User: The target is an endonuclease, possibly a single domain of it: MRELPKDFAEEIYIQDYIIKPKYDKVFDLSPAVAHKLIDAGVNTGTGRSSRWFQESLNGLNRGGKDYANIVVDGSVGSGTLNAYAKLQQVRGKVLACQMVIKIVDAKQANHYLSLTNLKEFTPGWISHRIGNVPISKCEDEK

The starting binder is a nanobody, numbered sequentially along its chain: QVQLVESGGGLVQAGGSLRLSCAASGSKSIILRRGWYRQAPGKQRELVAAINVFGRENYADSVKGRFTLSRDNAKNTVYLQMNSLKPEDTAVYYCNVYSRTRYWGQGTQVTVSS

Predicted starting complex, target first:
Amino acid sequence: MRELPKDFAEEIYIQDYIIKPKYDKVFDLSPAVAHKLIDAGVNTGTGRSSRWFQESLNGLNRGGKDYANIVVDGSVGSGTLNAYAKLQQVRGKVLACQMVIKIVDAKQANHYLSLTNLKEFTPGWISHRIGNVPISKCEDEK
Amino acid sequence: QVQLVESGGGLVQAGGSLRLSCAASGSKSIILRRGWYRQAPGKQRELVAAINVFGRENYADSVKGRFTLSRDNAKNTVYLQMNSLKPEDTAVYYCNVYSRTRYWGQGTQVTVSS
């Protein structure tokens, strides 16, 4: 019972930032997108990270021609995962990955810029959190 | 179905070094944490060193500064560099991978003689 604080804290952290938001399921489709969502979730909240993912999917479906809009509710489920899989089918895995990462980076940067009472931290956040998953990493997913 | 292949154990004199390897195969799911545990005769299995999906490393106090984890993601392999070995490091070392479930290697014996 007392081996607990390190392993238990790590288990909770993994559960909260990866398993509960279902970013392990996103990883099955794209490791690079999952990595981006996990990092954004740790930094800005998994609800916000998941909404950015869902917004990107709705923004990339050509007005519903490629696949229907999904609900942007901050909760990754089968609808969100199916939409990303369909984006992969239409655009290929590499381009789908790159476009989603670019959009999430943009929304994350805009989020940091909107935090007017924390301006002294913005350079650090932009420097370390935007582009932290380079789009070239998507090329491993062909 | 994840298979773990451990290597690098053996007999070494105190002060020496060994490098353990653990290659994982068969897994396409995210690896959430991976690392090494050890079990000496008559003792419970204990964490030696682990690295999680975020890149954060955790070491047992008894090995800090002497043991170093590293990984090669292209080979899906984790390494444990063990320097300045002591007789108390003698144990069976087990590779562990946490994905959706926990996978264990069969263990590799490390014996450190005086």

Model: All structures and binding effects here are computed estimates, and only experiments could confirm them.

User: What does p.Val53Ile do in the binder's CDR2?

Model: It is predicted to be neutral, so the starting design remains the running best. Val53 only grazes target Ile18, and the longer isoleucine also brushes His35 and Ile38. Binder Tyr59 gains a backbone hydrogen bond to target Lys6, and binder Tyr98 settles against target Ile14, without net benefit.

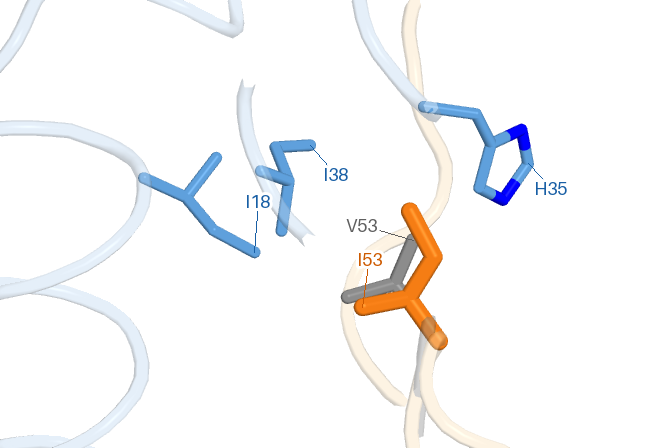
The p.Val53Ile mutation beside target Ile18, His35 and Ile38, with the old side chain gray, the new one orange and target residues blue. Here and below, any dashes link polar atoms that lie close in one sampled model; the description keeps to bonds found in a majority of the models.

User: What about p.Leu32Ala in CDR1?

Model: This design ranks far worse and is dropped. Leu32 rests against target Ile14, Ile18 and Ile19, whereas the alanine variant cannot be placed reliably. A methyl group is probably too small to cover that hydrophobic patch.

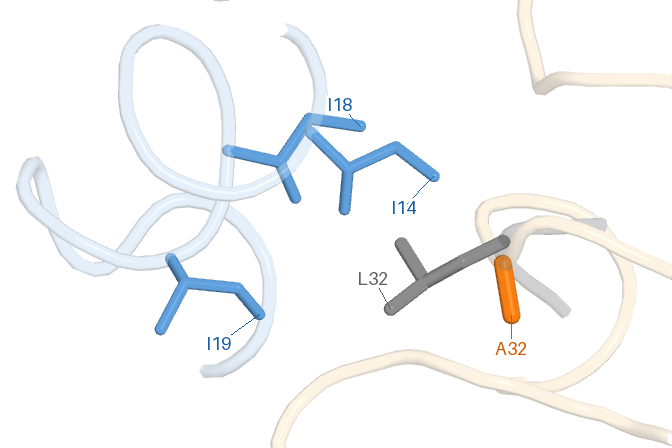
The p.Leu32Ala mutation with target Ile14, Ile18 and Ile19.

User: How do p.Val53Ala and p.Asn58Ser fare together in CDR2?

Model: They are predicted to be strongly deleterious and are not kept. No dependable binding arrangement emerges. Val53 and Asn58 make only glancing contact with target Ile18 and Lys6, respectively, which does not explain so large a loss.

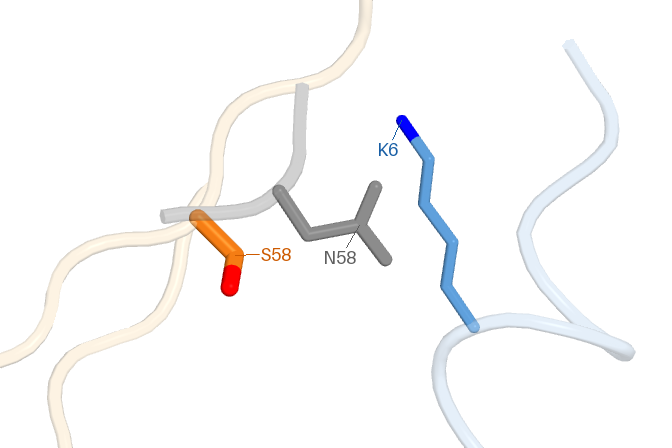
The p.Asn58Ser mutation near target Lys6.

User: And p.Val53Leu?

Model: It ranks worse, so valine stays. Leucine leans on target His35 instead of grazing Ile18, while binder Asn52 loses its hydrogen bond to target Glu10 and binder Phe54 leaves target Ile18. The different branching may displace these loop neighbors.

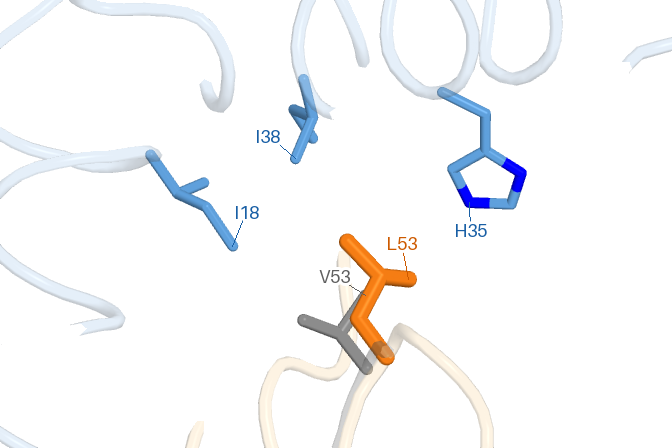
The p.Val53Leu mutation among target Ile18, His35 and Ile38.

User: What happens with p.Arg56Tyr in CDR2 plus p.Tyr98Phe in CDR3?

Model: The pair is predicted to be deleterious and is set aside. Arg56 skims target Tyr13, but its replacement finds no lasting partner. Phe98 lies against target Glu11 and Ile14, where tyrosine only brushes Glu11, and binder Arg33 adds a salt bridge to target Glu10. These gains leave the decline unexplained, and neither mutation can be singled out.

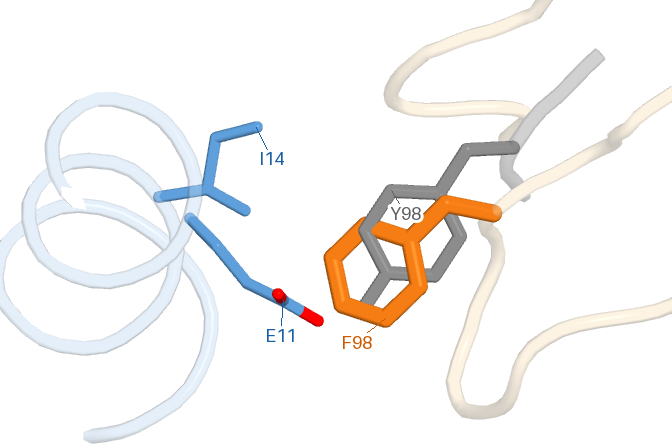
The p.Tyr98Phe mutation with target Glu11 and Ile14.

User: Suppose p.Ile30Leu, p.Tyr59Phe and p.Tyr98Ile are combined, one in each CDR.

Model: That design ranks far worse, and the starting design stands. Its position on the target is unresolved. In the running best, Ile30 sits against target Asp24 and Phe27, Tyr59 has no persistent partner, and Tyr98 grazes target Glu11. Reshaping the close contact at position 30 could matter, but the three effects cannot be separated.

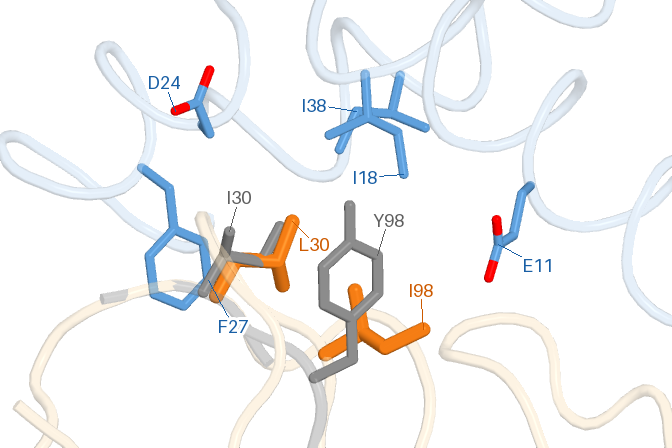
The p.Ile30Leu and p.Tyr98Ile mutations with target Glu11, Asp24 and Phe27.

User: What is the effect of p.Arg100Trp in CDR3?

Model: The prediction is strongly deleterious, so arginine stays. Arg100 forms salt bridges with target Asp24 and Asp28, despite the like charge of nearby Lys25. With tryptophan there is no trustworthy placement, plausibly because a bulky, uncharged ring cannot pair with those carboxylates.

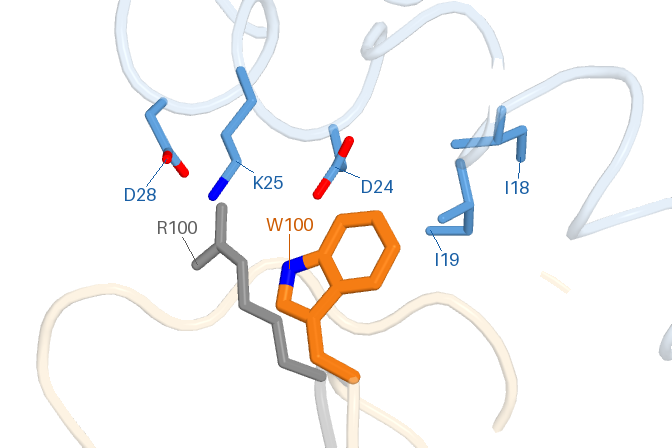
The p.Arg100Trp mutation overlaid on the earlier design's pose, near target Asp24, Lys25 and Asp28.

User: And p.Arg33Trp in CDR1?

Model: It ranks better and becomes the running best. Arginine's salt bridges to target Asp7 and Glu11 give way to tryptophan lying against Phe8 and Ala9, and the nanobody shifts. Binder Phe54 trades target Ile38 for Ile14, binder Leu32 leaves target Ile19, and binder Asn52 loses its hydrogen bond to target Glu10. Burying nonpolar surface may offset the losses, though the whole interface has moved.

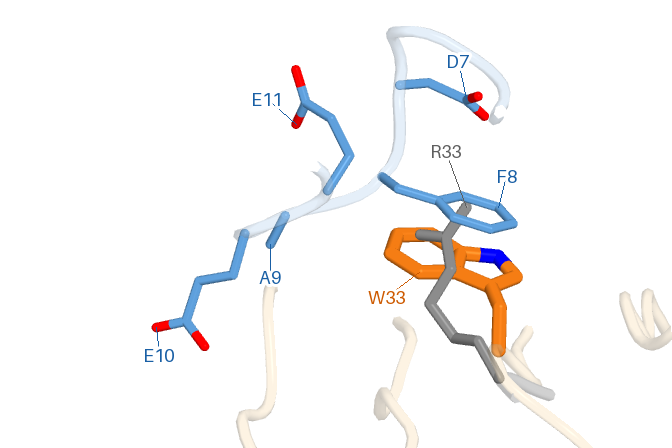
The p.Arg33Trp mutation with target Asp7, Phe8, Ala9 and Glu11.

User: On that background, what do p.Ser99Trp and p.Arg102Tyr do in CDR3?

Model: Together they rank far worse and are discarded. In the shifted pose, Ser99 makes a backbone hydrogen bond to target Arg2, while Arg102 touches target Pro5 and forms a salt bridge with Asp7. The variant has no reliable docked position. Added bulk, lost charge or both could be responsible.

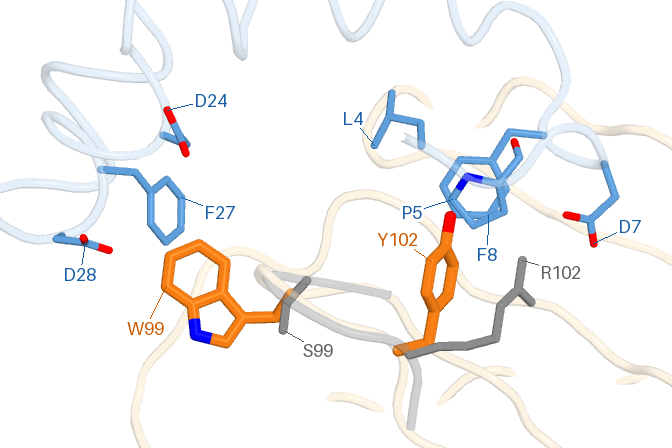
The p.Arg102Tyr and p.Ser99Trp mutations overlaid on the earlier design's pose, near target Pro5, Asp7 and Phe8.

User: How about p.Ile30Phe in CDR1 with p.Phe54Leu in CDR2?

Model: This pair is predicted to be strongly deleterious, leaving the running best unchanged. Ile30 contacts target Asp24 and Phe27, and Phe54 covers target Tyr13, Ile14 and Ile18. After the swaps, the binding geometry is uncertain. Both sites stay hydrophobic, which suggests that shape matters at one or both.

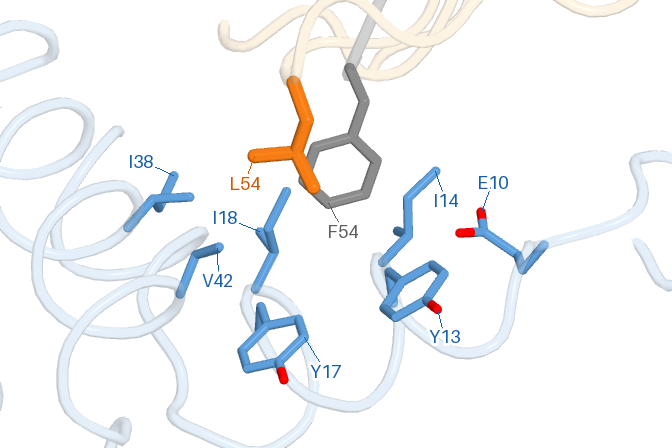
The p.Phe54Leu mutation with target Tyr13, Ile14 and Ile18.

User: What comes of p.Tyr98Leu, p.Ser99Gln and p.Arg102Lys, all in CDR3?

Model: The design ranks worse, so the running best holds. Tyr98's contacts with target Pro5 and Phe8 and Ser99's backbone hydrogen bond to target Arg2 disappear, with no steady replacements. Lys102 keeps the salt bridge to target Asp7 but loses Pro5. The pose shifts and binder Asn52 regains target Glu10, apparently too little to compensate for the loosened CDR3.

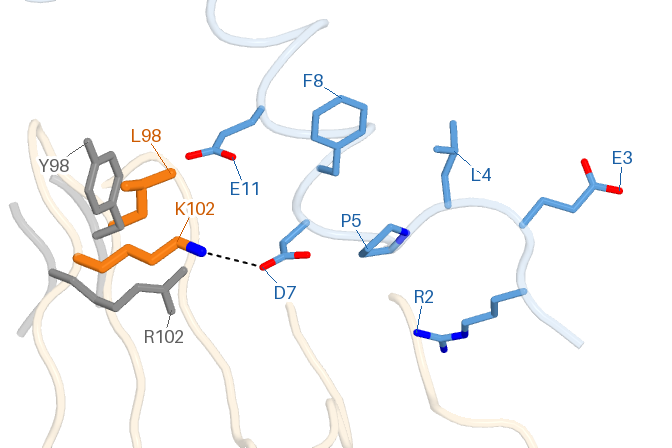
The p.Arg102Lys and p.Tyr98Leu mutations with target Pro5, Asp7 and Phe8.

User: What about p.Ile30Val and p.Arg102Lys together with the reversion p.Trp33Arg?

Model: The combination is predicted to be beneficial, and all three enter the running best. The nanobody moves again. Val30 retains target Asp24 and Phe27 and adds a backbone hydrogen bond to Asp28. Position 33 leaves target Phe8 and Ala9 to form a salt bridge with Asp7 and lie along Glu10 and Ile14. Position 102 exchanges target Pro5 and Asp7 for close contact and a salt bridge with Glu11.

Binder Leu32 recovers target Ile19, binder Asn52 bonds to target Glu10, and binder Val53 moves from target Ile18 to Phe27, while binder Phe54 loses target Tyr13 and Ile14. The positive side chains seem well matched to this acidic helix, but no single mutation can take the credit.

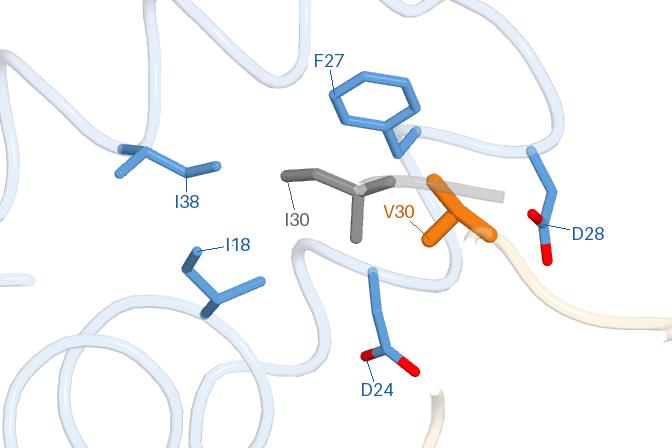
The p.Ile30Val mutation with target Asp24, Phe27 and Asp28.

User: What does p.Arg33Asn do from there?

Model: The design ranks about level, and arginine is retained. The shorter, uncharged asparagine keeps target Ile14 but loses Glu10 and the salt bridge to Asp7. Binder Arg56 gains a salt bridge with target Glu10, which may compensate. A charge at position 33 therefore looks dispensable.

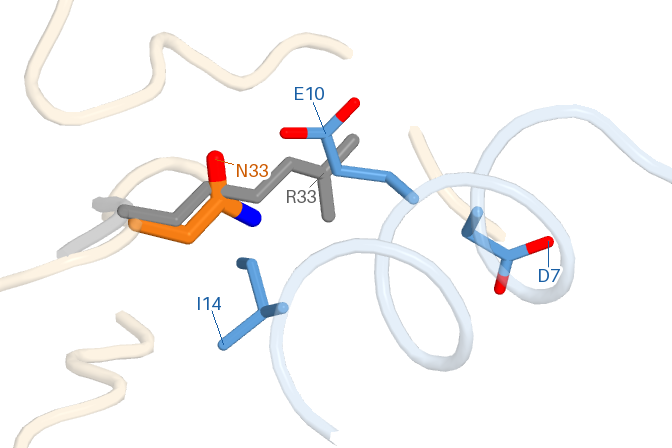
The p.Arg33Asn mutation with target Asp7, Glu10 and Ile14.

User: And p.Tyr98Leu with p.Ser99Gln on the current running best?

Model: Here they rank better, and both are carried forward. Leu98 keeps target Ile14 while giving up tyrosine's contacts with Glu11 and Ile19 and its hydrogen bond to Gln15. Gln99, like serine, just grazes target Ile19. Binder Arg33 gains close contact with target Asp7 and a salt bridge to Glu10, and binder Arg100 hydrogen-bonds to the backbone of target Ile19, though binder Lys102 sits less snugly against target Glu11.

The pair may let its neighbors settle more favorably. Both mutations belong to a design that ranks worse with Ile30 and Trp33 present, so their value seems to depend on context.

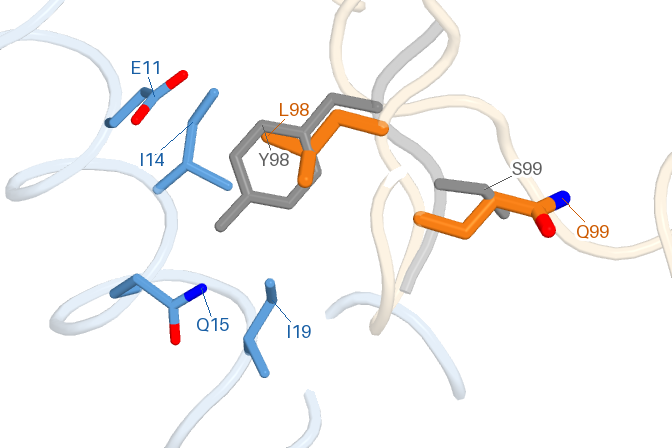
The p.Tyr98Leu and p.Ser99Gln mutations with target Glu11, Ile14, Gln15 and Ile19.

User: How does p.Gln99His compare?

Model: It is predicted to be deleterious, so glutamine stays. Either residue only skims target Ile19, but with histidine, binder Arg33 loses its salt bridge to target Glu10 and binder Arg100 its close fit against target Ile19. The effect is probably indirect, perhaps through the shape of CDR3.

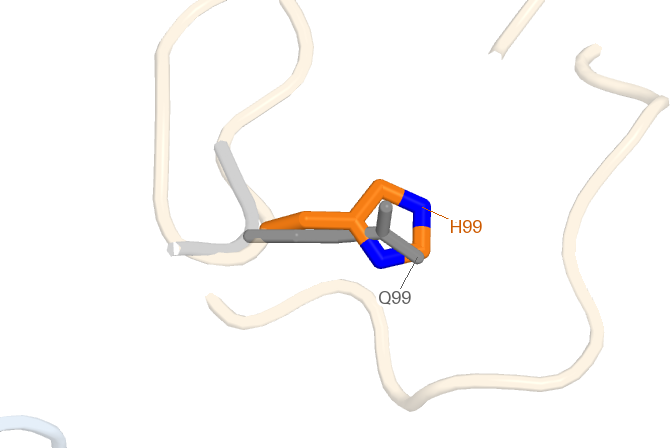
The p.Gln99His mutation, with no target residue close enough to be drawn.

User: What about p.Asn52Lys in CDR2?

Model: This design ranks worse and is not kept. Asn52 hydrogen-bonds to target Glu10, whereas lysine lies along Glu10 and Ile14 without forming a salt bridge. Binder Arg33 loses its close contact with target Glu10, and a like-charge encounter between binder Lys64 and target Lys6 disappears. A short, well-placed hydrogen bond donor seems to suit this spot better than a long cation.

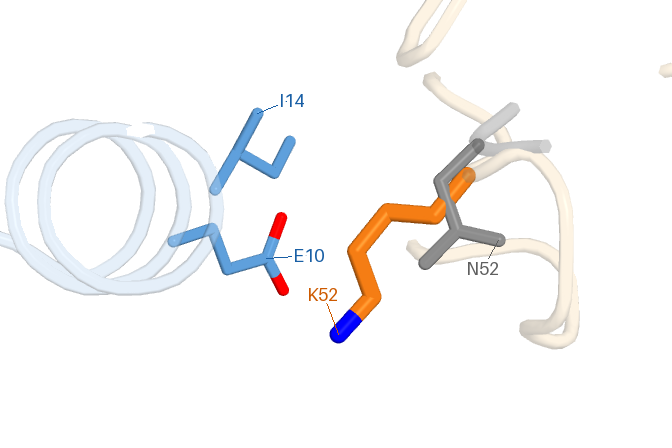
The p.Asn52Lys mutation with target Glu10 and Ile14.

User: What does p.Val53Leu do in this background?

Model: It is predicted to be neutral, and valine remains. Leucine keeps valine's contact with target Phe27 and adds Ile18. The same mutation ranks worse in the starting design, so tolerance for it probably depends on how the loop sits.

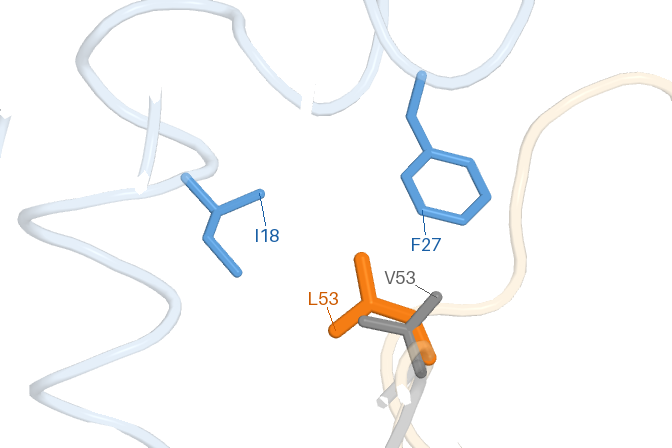
The p.Val53Leu mutation with target Ile18 and Phe27.

User: And p.Val30Tyr with p.Arg33Ala in CDR1?

Model: They rank far worse and are dropped, with no credible binding arrangement. Val30 fits against target Asp24 and Phe27 and makes a backbone hydrogen bond to Asp28, so tyrosine may crowd the site. Alanine cannot reproduce Arg33's reach across target Asp7, Glu10 and Ile14 or its salt bridge to Glu10. Either change could contribute.

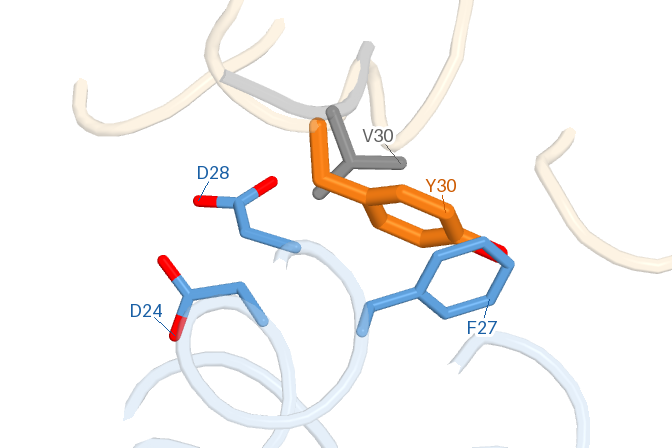
The p.Val30Tyr mutation overlaid on the earlier design's pose, near target Asp24, Phe27 and Asp28.

User: Which design is best overall?

Model: The one carrying p.Ile30Val, p.Tyr98Leu, p.Ser99Gln and p.Arg102Lys ranks far better than the start, and its interface is predicted with confidence.

Its sequence is: QVQLVESGGGLVQAGGSLRLSCAASGSKSVILRRGWYRQAPGKQRELVAAINVFGRENYADSVKGRFTLSRDNAKNTVYLQMNSLKPEDTAVYYCNVLQRTKYWGQGTQVTVSS

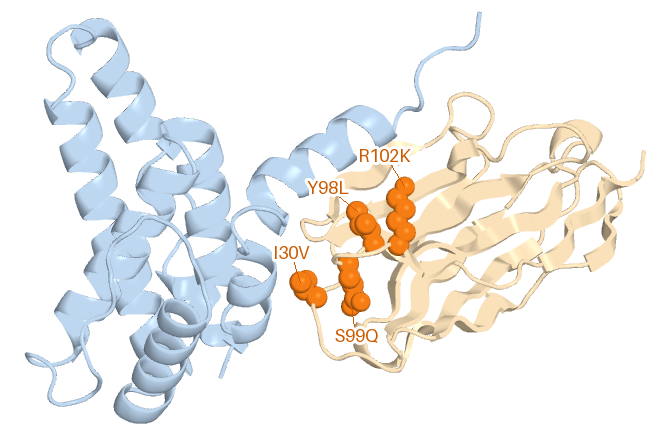
The whole final complex, with the target pale blue, the binder pale orange and side chains that differ from the start as orange spheres.

User: What does this target want from a binder?

Model: The predictions favor hydrophobic contact with its helices, bordered by partners for their acidic residues. Binder Leu32 covers target Ile14, Ile18 and Ile19, and binder Leu98 adds to the Ile14 contact. Compact Val30 and Val53 on the binder meet target Phe27, while the aromatic binder Phe54 rests on target His35 and Ile38.

Around these, the favored binder has Arg100 pairing with target Asp24, Lys102 with target Glu11, and Arg33 with target Glu10, although position 33 also tolerates asparagine. Binder Asn52 and Asn58 hydrogen-bond to that same Glu10. From the framework, Tyr37 and Leu47 meet target Asp7, and Asp61 pairs with target Lys6.

The predictions argue against shrinking binder Leu32, replacing Arg100 with tryptophan, or placing lysine at 52 or histidine at 99. Aromatic residues at 30 also look risky, though they appear only alongside other mutations. Extra contacts alone do not ensure better predicted binding, and a mutation is best judged again whenever the pose changes.